# Design review: a nanobody against the putative regulator YbaQ

The target is the putative HTH-type transcriptional regulator YbaQ from Acetobacteraceae.

Target sequence: MPRDRHRCPTHPGELLRLDVIPAGFKETSEIAQAPGISCPHLHEILATRKPITPELAERLGQLLGNGPDLWIRMQAAHDDWQAAHPGIP

Starting nanobody, numbered sequentially like the target: QVQLVESGGGVVQPGRSLRLSCAASGSDFRILNMGWYRQAPGKQRELVASILIINGNTNYADSVKGRFTISRDNSKNTMYLQMNSLKPEDTAVYYCYARGRSIDDYPYGPIDKYWGQGTQVTVSS

The two are predicted to dock like this:
């Protein structure tokens, strides 16, 4: 079926939760320690309730070796969609 | 429009090896994560192995560590599962999965999950 191009872009916290952590880390505390954030803050990001900031994107890019651009652009796409579609999940 | 095609399943004796392949095809799709699940009769589908495309990190179920190796051909959207020292407990339908992003008006849009049709692996005398 064709994709609806108005679907909400995936929040980068979901990529962390579903793909990155299972592939590289056994404990969420390990990934929180590298970017220097608290475990509660990390849990909010994984729950898609808080954004990946540019500062955090830099630290994640260093930790994973892929640079910050993936994280910055995913967050921006999600935020742009949310601003254009208030009240839609 | 992503299609996942598994191959390499079959019937083998215990202690032997098989190599599964999963080819991803389709236009306008970027894969972020790939892996293998398996499902034995009467059981839930379980993760066997996965590989994160952005850095090559892998994950394995405890039951297959040291026996199975997941790998990817960097020039293709093709993933392999080398299965050594096979046991009767490894008998299952093996499913390739992928998570990836279609290219659209949002270059970093939604990430979707896709499944293959499965390939049977039977380990018996």
């Amino acid at each position: 079926m064709p994709r609806d191009r108005h679907r909400c872009p995936t929040h980068p916290g979901e990529l962390l939760r579903l793909d990155v952590i299972p592939a590289g880390f056994k404990e969420t505390s390990e990934i929180a320690q590298a970017p220097g954030i608290s475990c509660p803050h990390l849990h909010e990001i994984l729950a898609t309730r808080k954004p990946i900031t540019p500062e955090l994107a830099e630290r994640l890019g260093q930790l994973l070796g892929n640079g910050p651009d993936l994280w910055i652009r995913m967050q921006a796409a999600h935020d742009d969609w949310q601003a254009a579609h208030p009240g839609i999940p | 429009q992503v299609q996942l095609v598994e191959s390499g399943g079959g019937v083998v004796q215990p202690g032997r090896s098989l190599r599964l392949s999963c080819a991803a095809s389709g236009s306008d799709f970027r894969i972020l994560n790939m892996g293998w699940y398996r499902q034995a009769p009467g059981k839930q589908r379980e993760l066997v192995a996965s590989i994160l495309i952005i850095n090559g990190n892998t994950n394995y179920a405890d039951s297959v560590k040291g026996r199975f190796t997941i790998s990817r051909d960097n020039s293709k959207n093709t993933m392999y599962l080398q299965m050594n020292s096979l046991k009767p407990e490894d008998t299952a339908v093996y499913y390739c999965y992928a998570r990836g992003r279609s290219i659209d008006d949002y270059p970093y849009g939604p990430i979707d999950k896709y499944w293959g049709q499965g390939t049977q692996v039977t380990v018996s005398s």

The structures and effects described here were computed with a structure prediction model, not measured, and real binding may differ.

## Y108F + Y114F

Y108F + Y114F was likely a setback, and a large one, so the starting sequence remained the working design. Both positions lie in CDR3, the third binding loop. Y108 had rested against the target's L70, R73 and M74, while Y114 had no steady contact with it. With both changed, the model no longer placed the binder with confidence. Phenylalanine keeps the aromatic ring and loses only the hydroxyl, and no recorded contact depended on that hydroxyl, so the contacts do not explain the size of the drop.

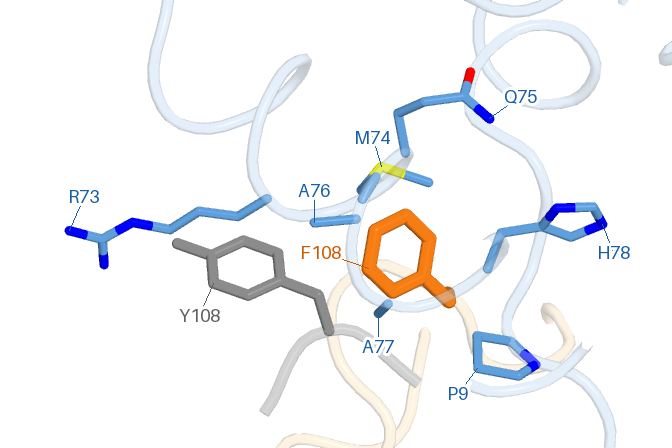
Y108F laid onto the earlier pose near the target's P9, R73, M74 and A77, with the old side chain gray, the new one orange and the target blue. Only one of the repeated predictions is pictured each time, with dashes for its possible hydrogen bonds; some don't hold up in repeat predictions, and the text doesn't count them.

## S102Y + D105N + D112G + Y114I

Relative to the working design, S102Y + D105N + D112G + Y114I seemed to strongly disfavor complex formation with the target, and none of it was kept. All four sit in CDR3. D105 had formed a salt bridge with the target's R5, and D112 one with its R7. S102 made only slight contact with R3, and Y114 none that lasted. The prediction lost its confident placement. A likely contributor is charge: asparagine and glycine are both neutral, so neither can pair with an arginine as aspartate does.

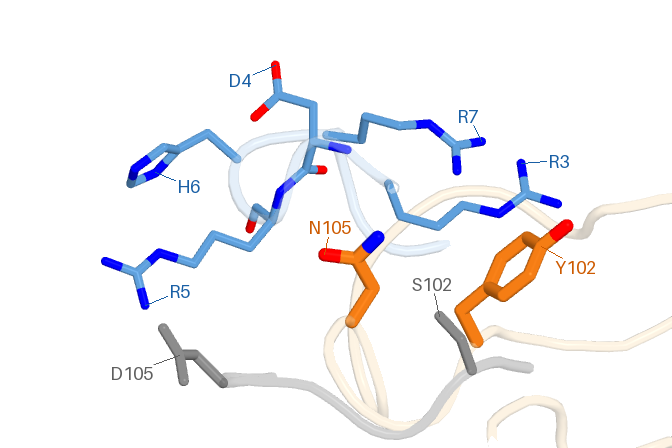
D105N and S102Y laid onto the earlier pose, near the target's R3, R5 and R7.

## L32P + D112E

Against the working design, L32P + D112E was predicted to leave the nanobody a much poorer binder, and the working design stood. L32, in CDR1, had covered the target's L15, and D112 had paired with R7. Neither contact could be confirmed afterwards, because the binder's position became uncertain. Glutamate carries the same negative charge as aspartate, so lost charge cannot be the reason here. The smaller proline may have covered L15 less well, but the pair was not separated.

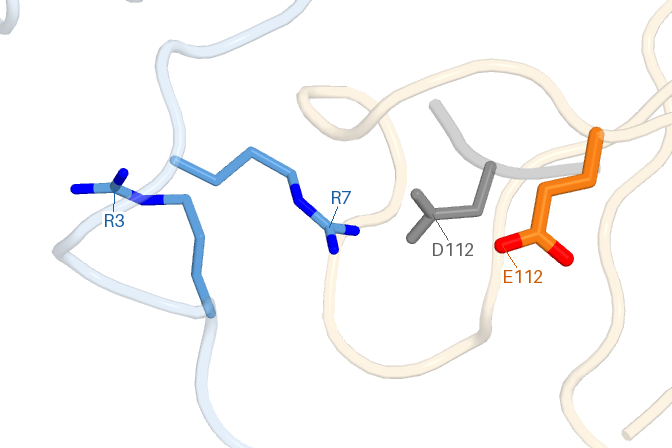
D112E beside the target's R3 and R7.

## N33G + N57R + T58V + D105S

Grafting N33G + N57R + T58V + D105S onto the working design was predicted to loosen its grip on the target severely, so all four were dropped. N33 in CDR1 had hydrogen-bonded to the target's D19. In CDR2, N57 had rested on A23, with T58 only grazing the same residue. D105 in CDR3 had held R5 through opposite charge. No trustworthy pose remained. Part of the loss may come from glycine, which has no side chain with which to replace the N33 contact to D19.

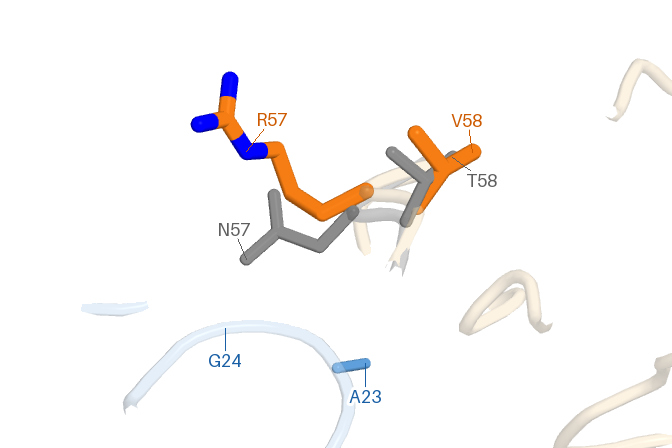
N57R and T58V laid onto the earlier pose, near the target's A23 and G24.

## D112W + Y114I

Upon D112W + Y114I, the complex with the target was expected to form far less readily, and the working design was unchanged. D112 had supplied the salt bridge to the target's R7, whereas Y114 had no steady partner. The model could not settle on a position for the altered binder. Tryptophan is bulky and uncharged, so it probably could not stand in for an aspartate facing an arginine.

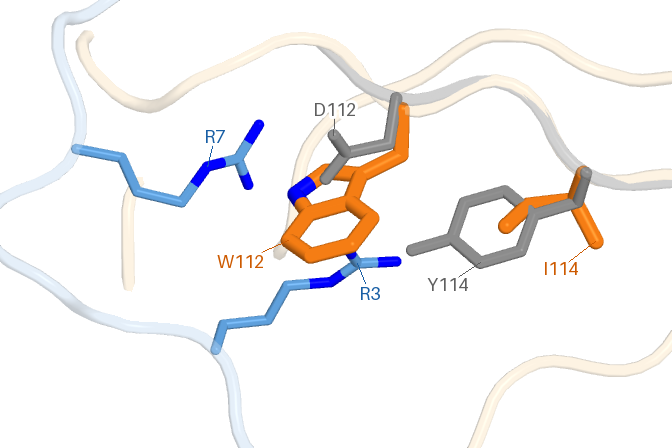
D112W and Y114I laid onto the earlier pose, near the target's R3 and R7.

## N57W + K113R

The predicted effect of N57W + K113R on binding was positive, and both substitutions were carried forward. N57 in CDR2 had touched only the target's A23. W57 kept that contact and extended to G24, F25, L63 and L64. R113 in CDR3, like the lysine before it, made no steady contact at this point. Elsewhere, the binder's R99 gained a salt bridge with E14, while D105 lost the one with R5. The large aromatic side chain probably suited this mostly nonpolar patch better than a small polar one, though the two substitutions were not tested apart.

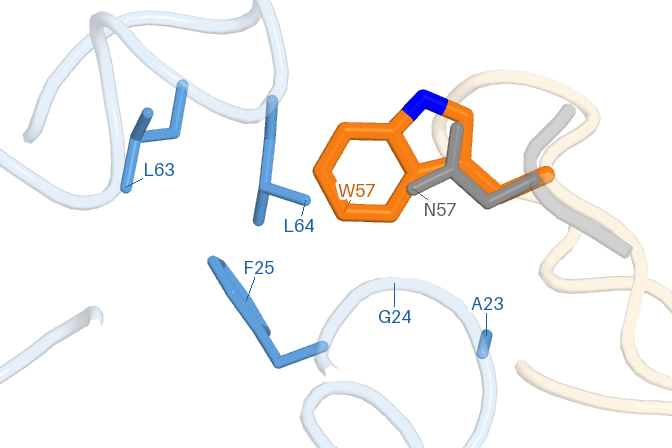
N57W against the target's A23, G24, F25, L63 and L64.

## Y106A + P110H

Y106A + P110H was likely a large setback, and the working design kept its tyrosine and proline. Both residues belong to CDR3. Y106 had made only slight contact with the target's R3, P9 and W81, and A106 made none that was steady. P110 had lain against R7 and P9; H110 kept R7 but lost P9. The binder's K65 also came close to the target's K26, placing like charges together. Replacing nonpolar proline with a more polar histidine may have weakened the contact with P9.

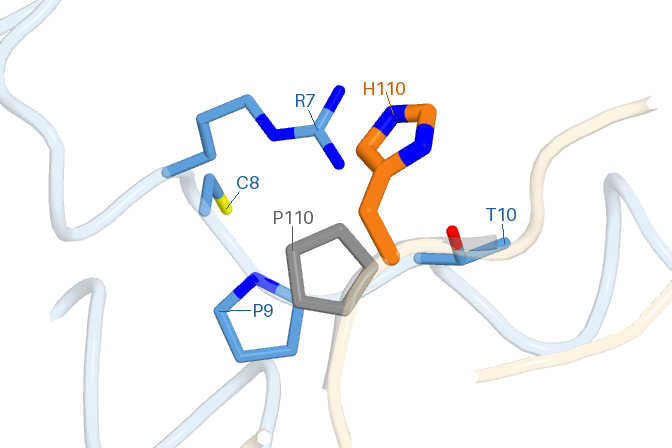
P110H beside the target's R7, C8, P9 and T10.

## N33H + T58F + R99H + Y106M

Relative to the working design, N33H + T58F + R99H + Y106M seemed to favor complex formation with the target, and all four joined the working design. H33 in CDR1 preserved the hydrogen bond and close contact with the target's D19. In CDR3, H99 gave up R99's salt bridges with E14 and D19 but hydrogen-bonded to D19. F58 in CDR2 and M106 in CDR3 made no steady contact. Nearby, R113 now paired with E14 and lay against L18, and I54 shifted from N66 to L70, while W57 and N59 lost some packing. Arginine's positive charge suits the acidic E14, so R113 may have made up for the loss of R99, but no single substitution can be credited.

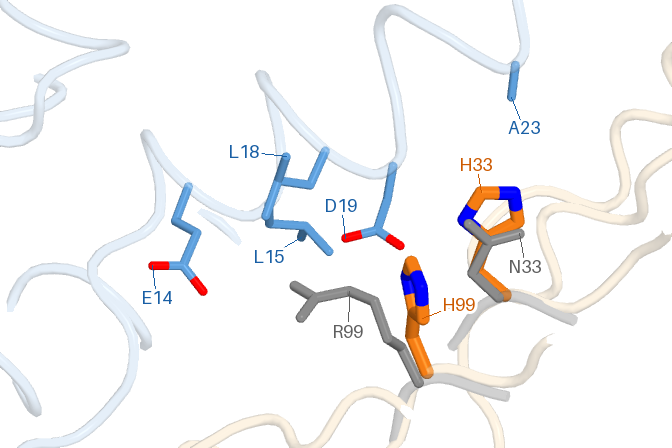
R99H and N33H near the target's E14, L15, L18 and D19.

## I54V + I111T + D112T + R113K

Against the working design, I54V + I111T + D112T + R113K was predicted to leave a far poorer binder, and nothing was carried over. I54 in CDR2 had covered the target's L15 and L70. In CDR3, I111 had held T10 through its backbone and rested on L15, D112 had paired with R7, and R113 had bridged E14 and D19. Confidence in the pose was lost. Lysine keeps the positive charge at 113, but threonine removes the negative charge at 112, which is one plausible cause among the four changes.

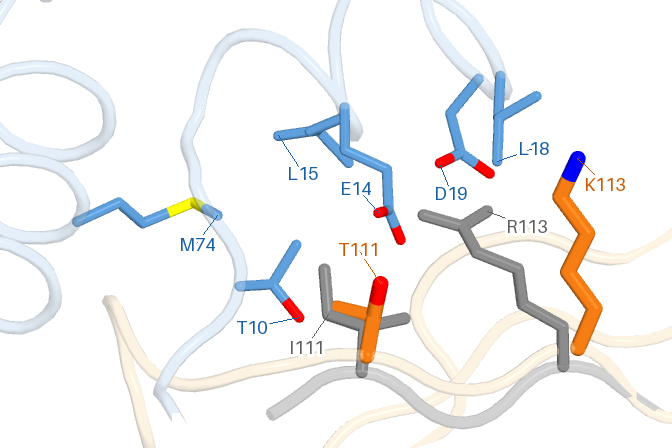
R113K and I111T laid onto the earlier pose, near the target's T10, E14, L15 and D19.

## L52M + Y108F

Grafting L52M + Y108F onto the working design was predicted to loosen its grip on the target greatly, and both original residues stayed. L52 in CDR2 had rested on the target's D19, V20 and A23, and Y108 in CDR3 on L70, R73 and M74. The altered binder had no reliable placement. Both replacements are largely nonpolar and similar in size to the originals, so the contacts offer no clear reason for so large a fall.

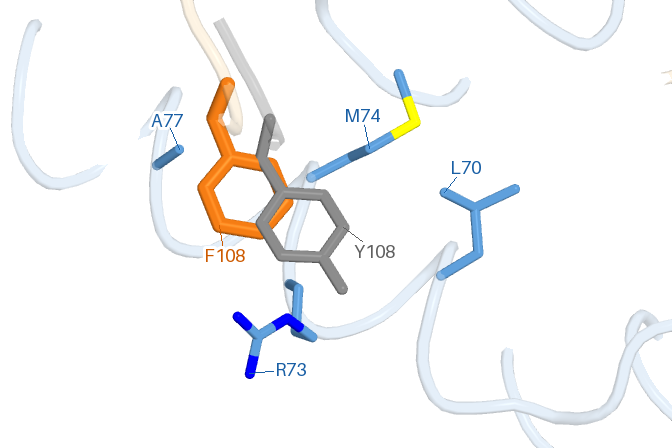
Y108F near the target's L70, R73, M74 and A77.

## Y108Q + G109R

Upon Y108Q + G109R, the complex with the target was expected to form much less readily, so the working design did not change. Y108 had covered the target's L70, R73 and M74, and its CDR3 neighbor G109 had only grazed P9 and T10. The model again failed to commit to a pose. Glutamine has no aromatic ring and is more polar, which probably suits L70 and M74 poorly, although the bulky arginine next door may also have contributed.

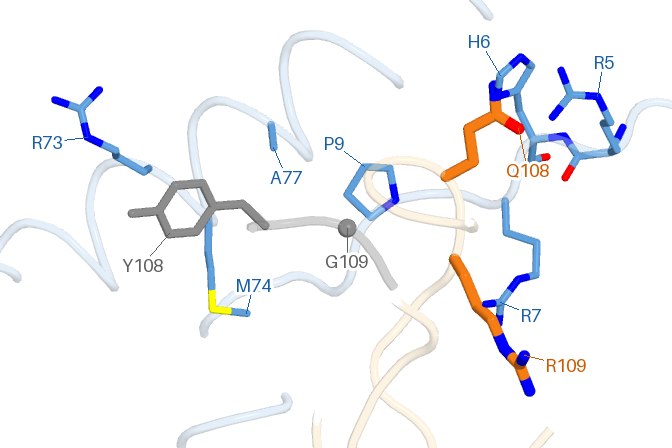
Y108Q and G109R laid onto the earlier pose, near the target's R7, P9, R73 and M74.

## L52F + G109F

The predicted effect of L52F + G109F on binding was strongly negative, and neither was retained. L52 in CDR2 had fitted against the target's D19, V20 and A23, while G109 in CDR3 had made slight contact with P9 and T10. No dependable arrangement emerged. Phenylalanine is larger than either residue it replaced, so crowding is a reasonable suspicion, but the contacts cannot show at which position.

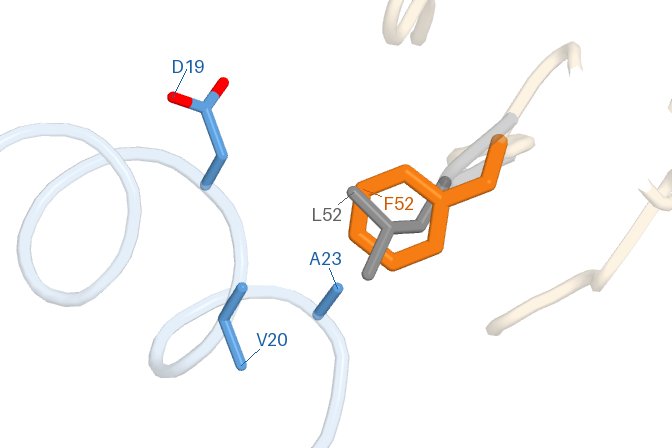
L52F laid onto the earlier pose, near the target's D19, V20 and A23.

## L52F + R101D + P110R + I111V

L52F + R101D + P110R + I111V was likely a severe setback, and the working design was left alone. L52 had rested on the target's D19, V20 and A23. In CDR3, R101 had only grazed M74, P110 had lain against R7 and P9, and I111 had held T10 through its backbone while covering L15. These contacts could not be traced in a confident pose afterwards. An arginine at 110 would put positive charge near the target's R7, so repulsion may have played a part.

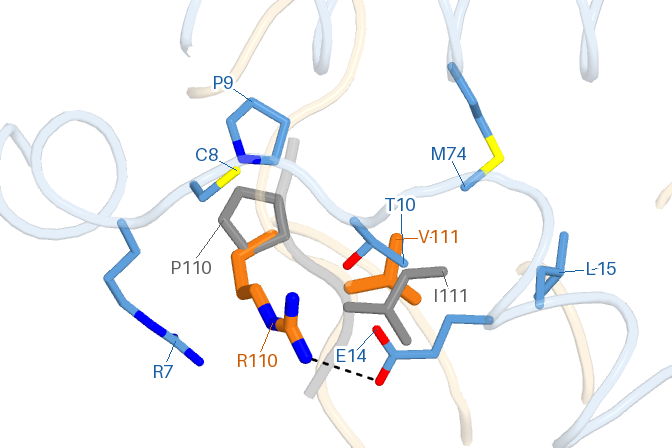
P110R and I111V near the target's R7, P9, T10 and L15.

## I54V + W57L + Y108L + R113E

Relative to the working design, I54V + W57L + Y108L + R113E seemed to disfavor complex formation with the target by a wide margin, and all four were set aside. In CDR2, I54 had covered the target's L15 and L70, and W57 had rested on G24, F25 and L64. In CDR3, Y108 had met L70, R73 and M74, and R113 had bridged E14 and D19. The binder's placement became unreliable. Glutamate at 113 would face two acidic residues with a like charge, a probable but not isolated cause.

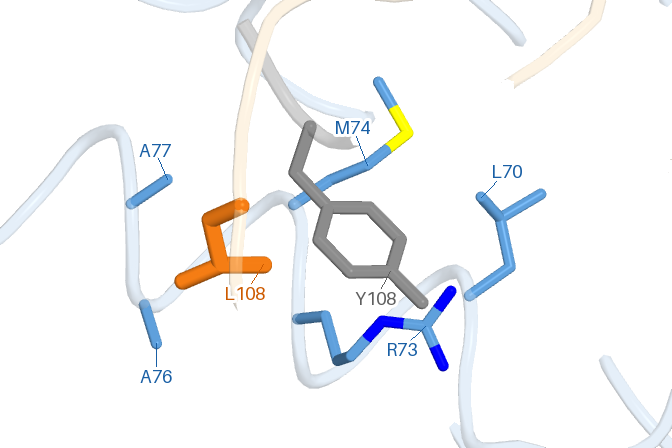
Y108L near the target's L70, R73, M74 and A77.

## N59T + H99Q

Against the working design, N59T + H99Q was predicted to leave a much poorer binder, and both original residues were kept. N59 in CDR2 had hydrogen-bonded through its side chain to the backbone of the target's P22 and rested on A23. H99 in CDR3 had hydrogen-bonded to D19. Neither interaction survived in a confident pose. Threonine and glutamine can also form hydrogen bonds, so the contacts alone do not explain the loss.

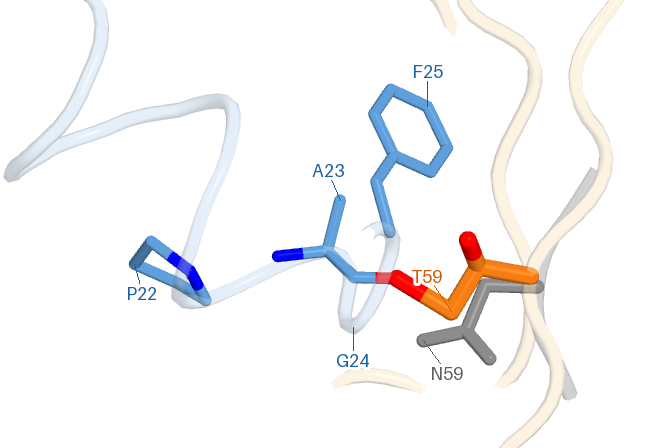
N59T near the target's P22, A23, G24 and F25.

## R101D + R113L

Grafting R101D + R113L onto the working design was predicted to loosen its grip on the target markedly, so neither was adopted. R101 had only grazed the target's M74, and D101 made no steady contact. R113 had bridged E14 and D19 and rested on L18; L113 held none of them. The binder's L32 gained contact with L15, I54 with W71 and H99 with L18, but D105 lost a salt bridge with R7 and N55 its packing on L64. Leucine has no charge to offer E14 or D19, which probably outweighed the new nonpolar contacts.

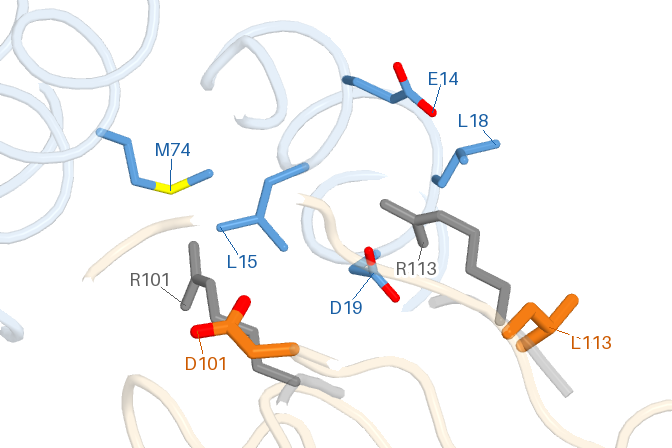
R113L and R101D near the target's E14, L18, D19 and M74.

## The final design

The best design overall was the working design carrying N57W + K113R + N33H + T58F + R99H + Y106M. It was predicted to bind far better than the starting nanobody, with a confident interface.

Final nanobody sequence: QVQLVESGGGVVQPGRSLRLSCAASGSDFRILHMGWYRQAPGKQRELVASILIINGWFNYADSVKGRFTISRDNSKNTMYLQMNSLKPEDTAVYYCYAHGRSIDDMPYGPIDRYWGQGTQVTVSS

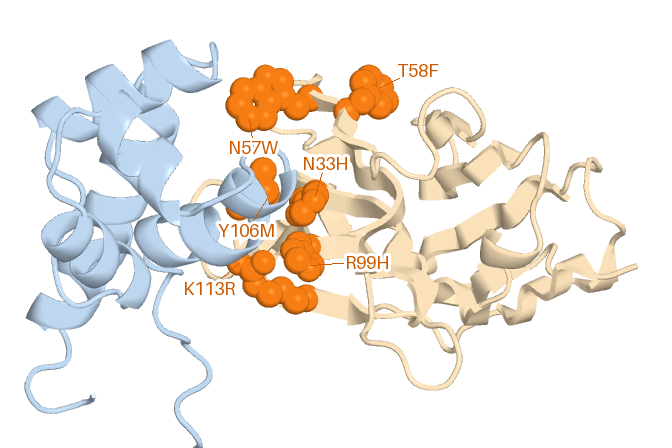
The whole final complex, with the target pale blue, the nanobody pale orange and the side chains that differ from the start shown as orange spheres.

## What this target wants from a binder

The predictions favor a binder that matches the target's charges and covers its nonpolar patches. Near the acidic E14 and D19, they favor arginine at 113 and hydrogen-bonding side chains at 33 and 99, where histidine served in the final design. Leucine or glutamate at 113 is best avoided; lysine is less clear, since it also failed, but among other changes.

Around the target's R7, they favor aspartate at 112. Every replacement tried there fell sharply, even glutamate, though always in company. D105 also paired with R7 in the final design, while its earlier bridge to R5 proved dispensable. Proline at 110 looks worth keeping, and added positive charge there looks risky.

For the nonpolar surfaces, the predictions favor tryptophan at 57 against G24, F25 and L64, leucine at 52 against V20 and A23, isoleucine at 54 and 111 near L15, and tyrosine at 108 against L70 and M74. Even close relatives at 52, 54, 108 and 111 appeared only in failed combinations, so caution is sensible, but no single swap is proven harmful. The same holds for N59, whose side chain reaches the backbone of P22. Positions 58 and 106 accepted new side chains without steady contact, which suggests more freedom there. The most useful next test would be to try these substitutions one at a time.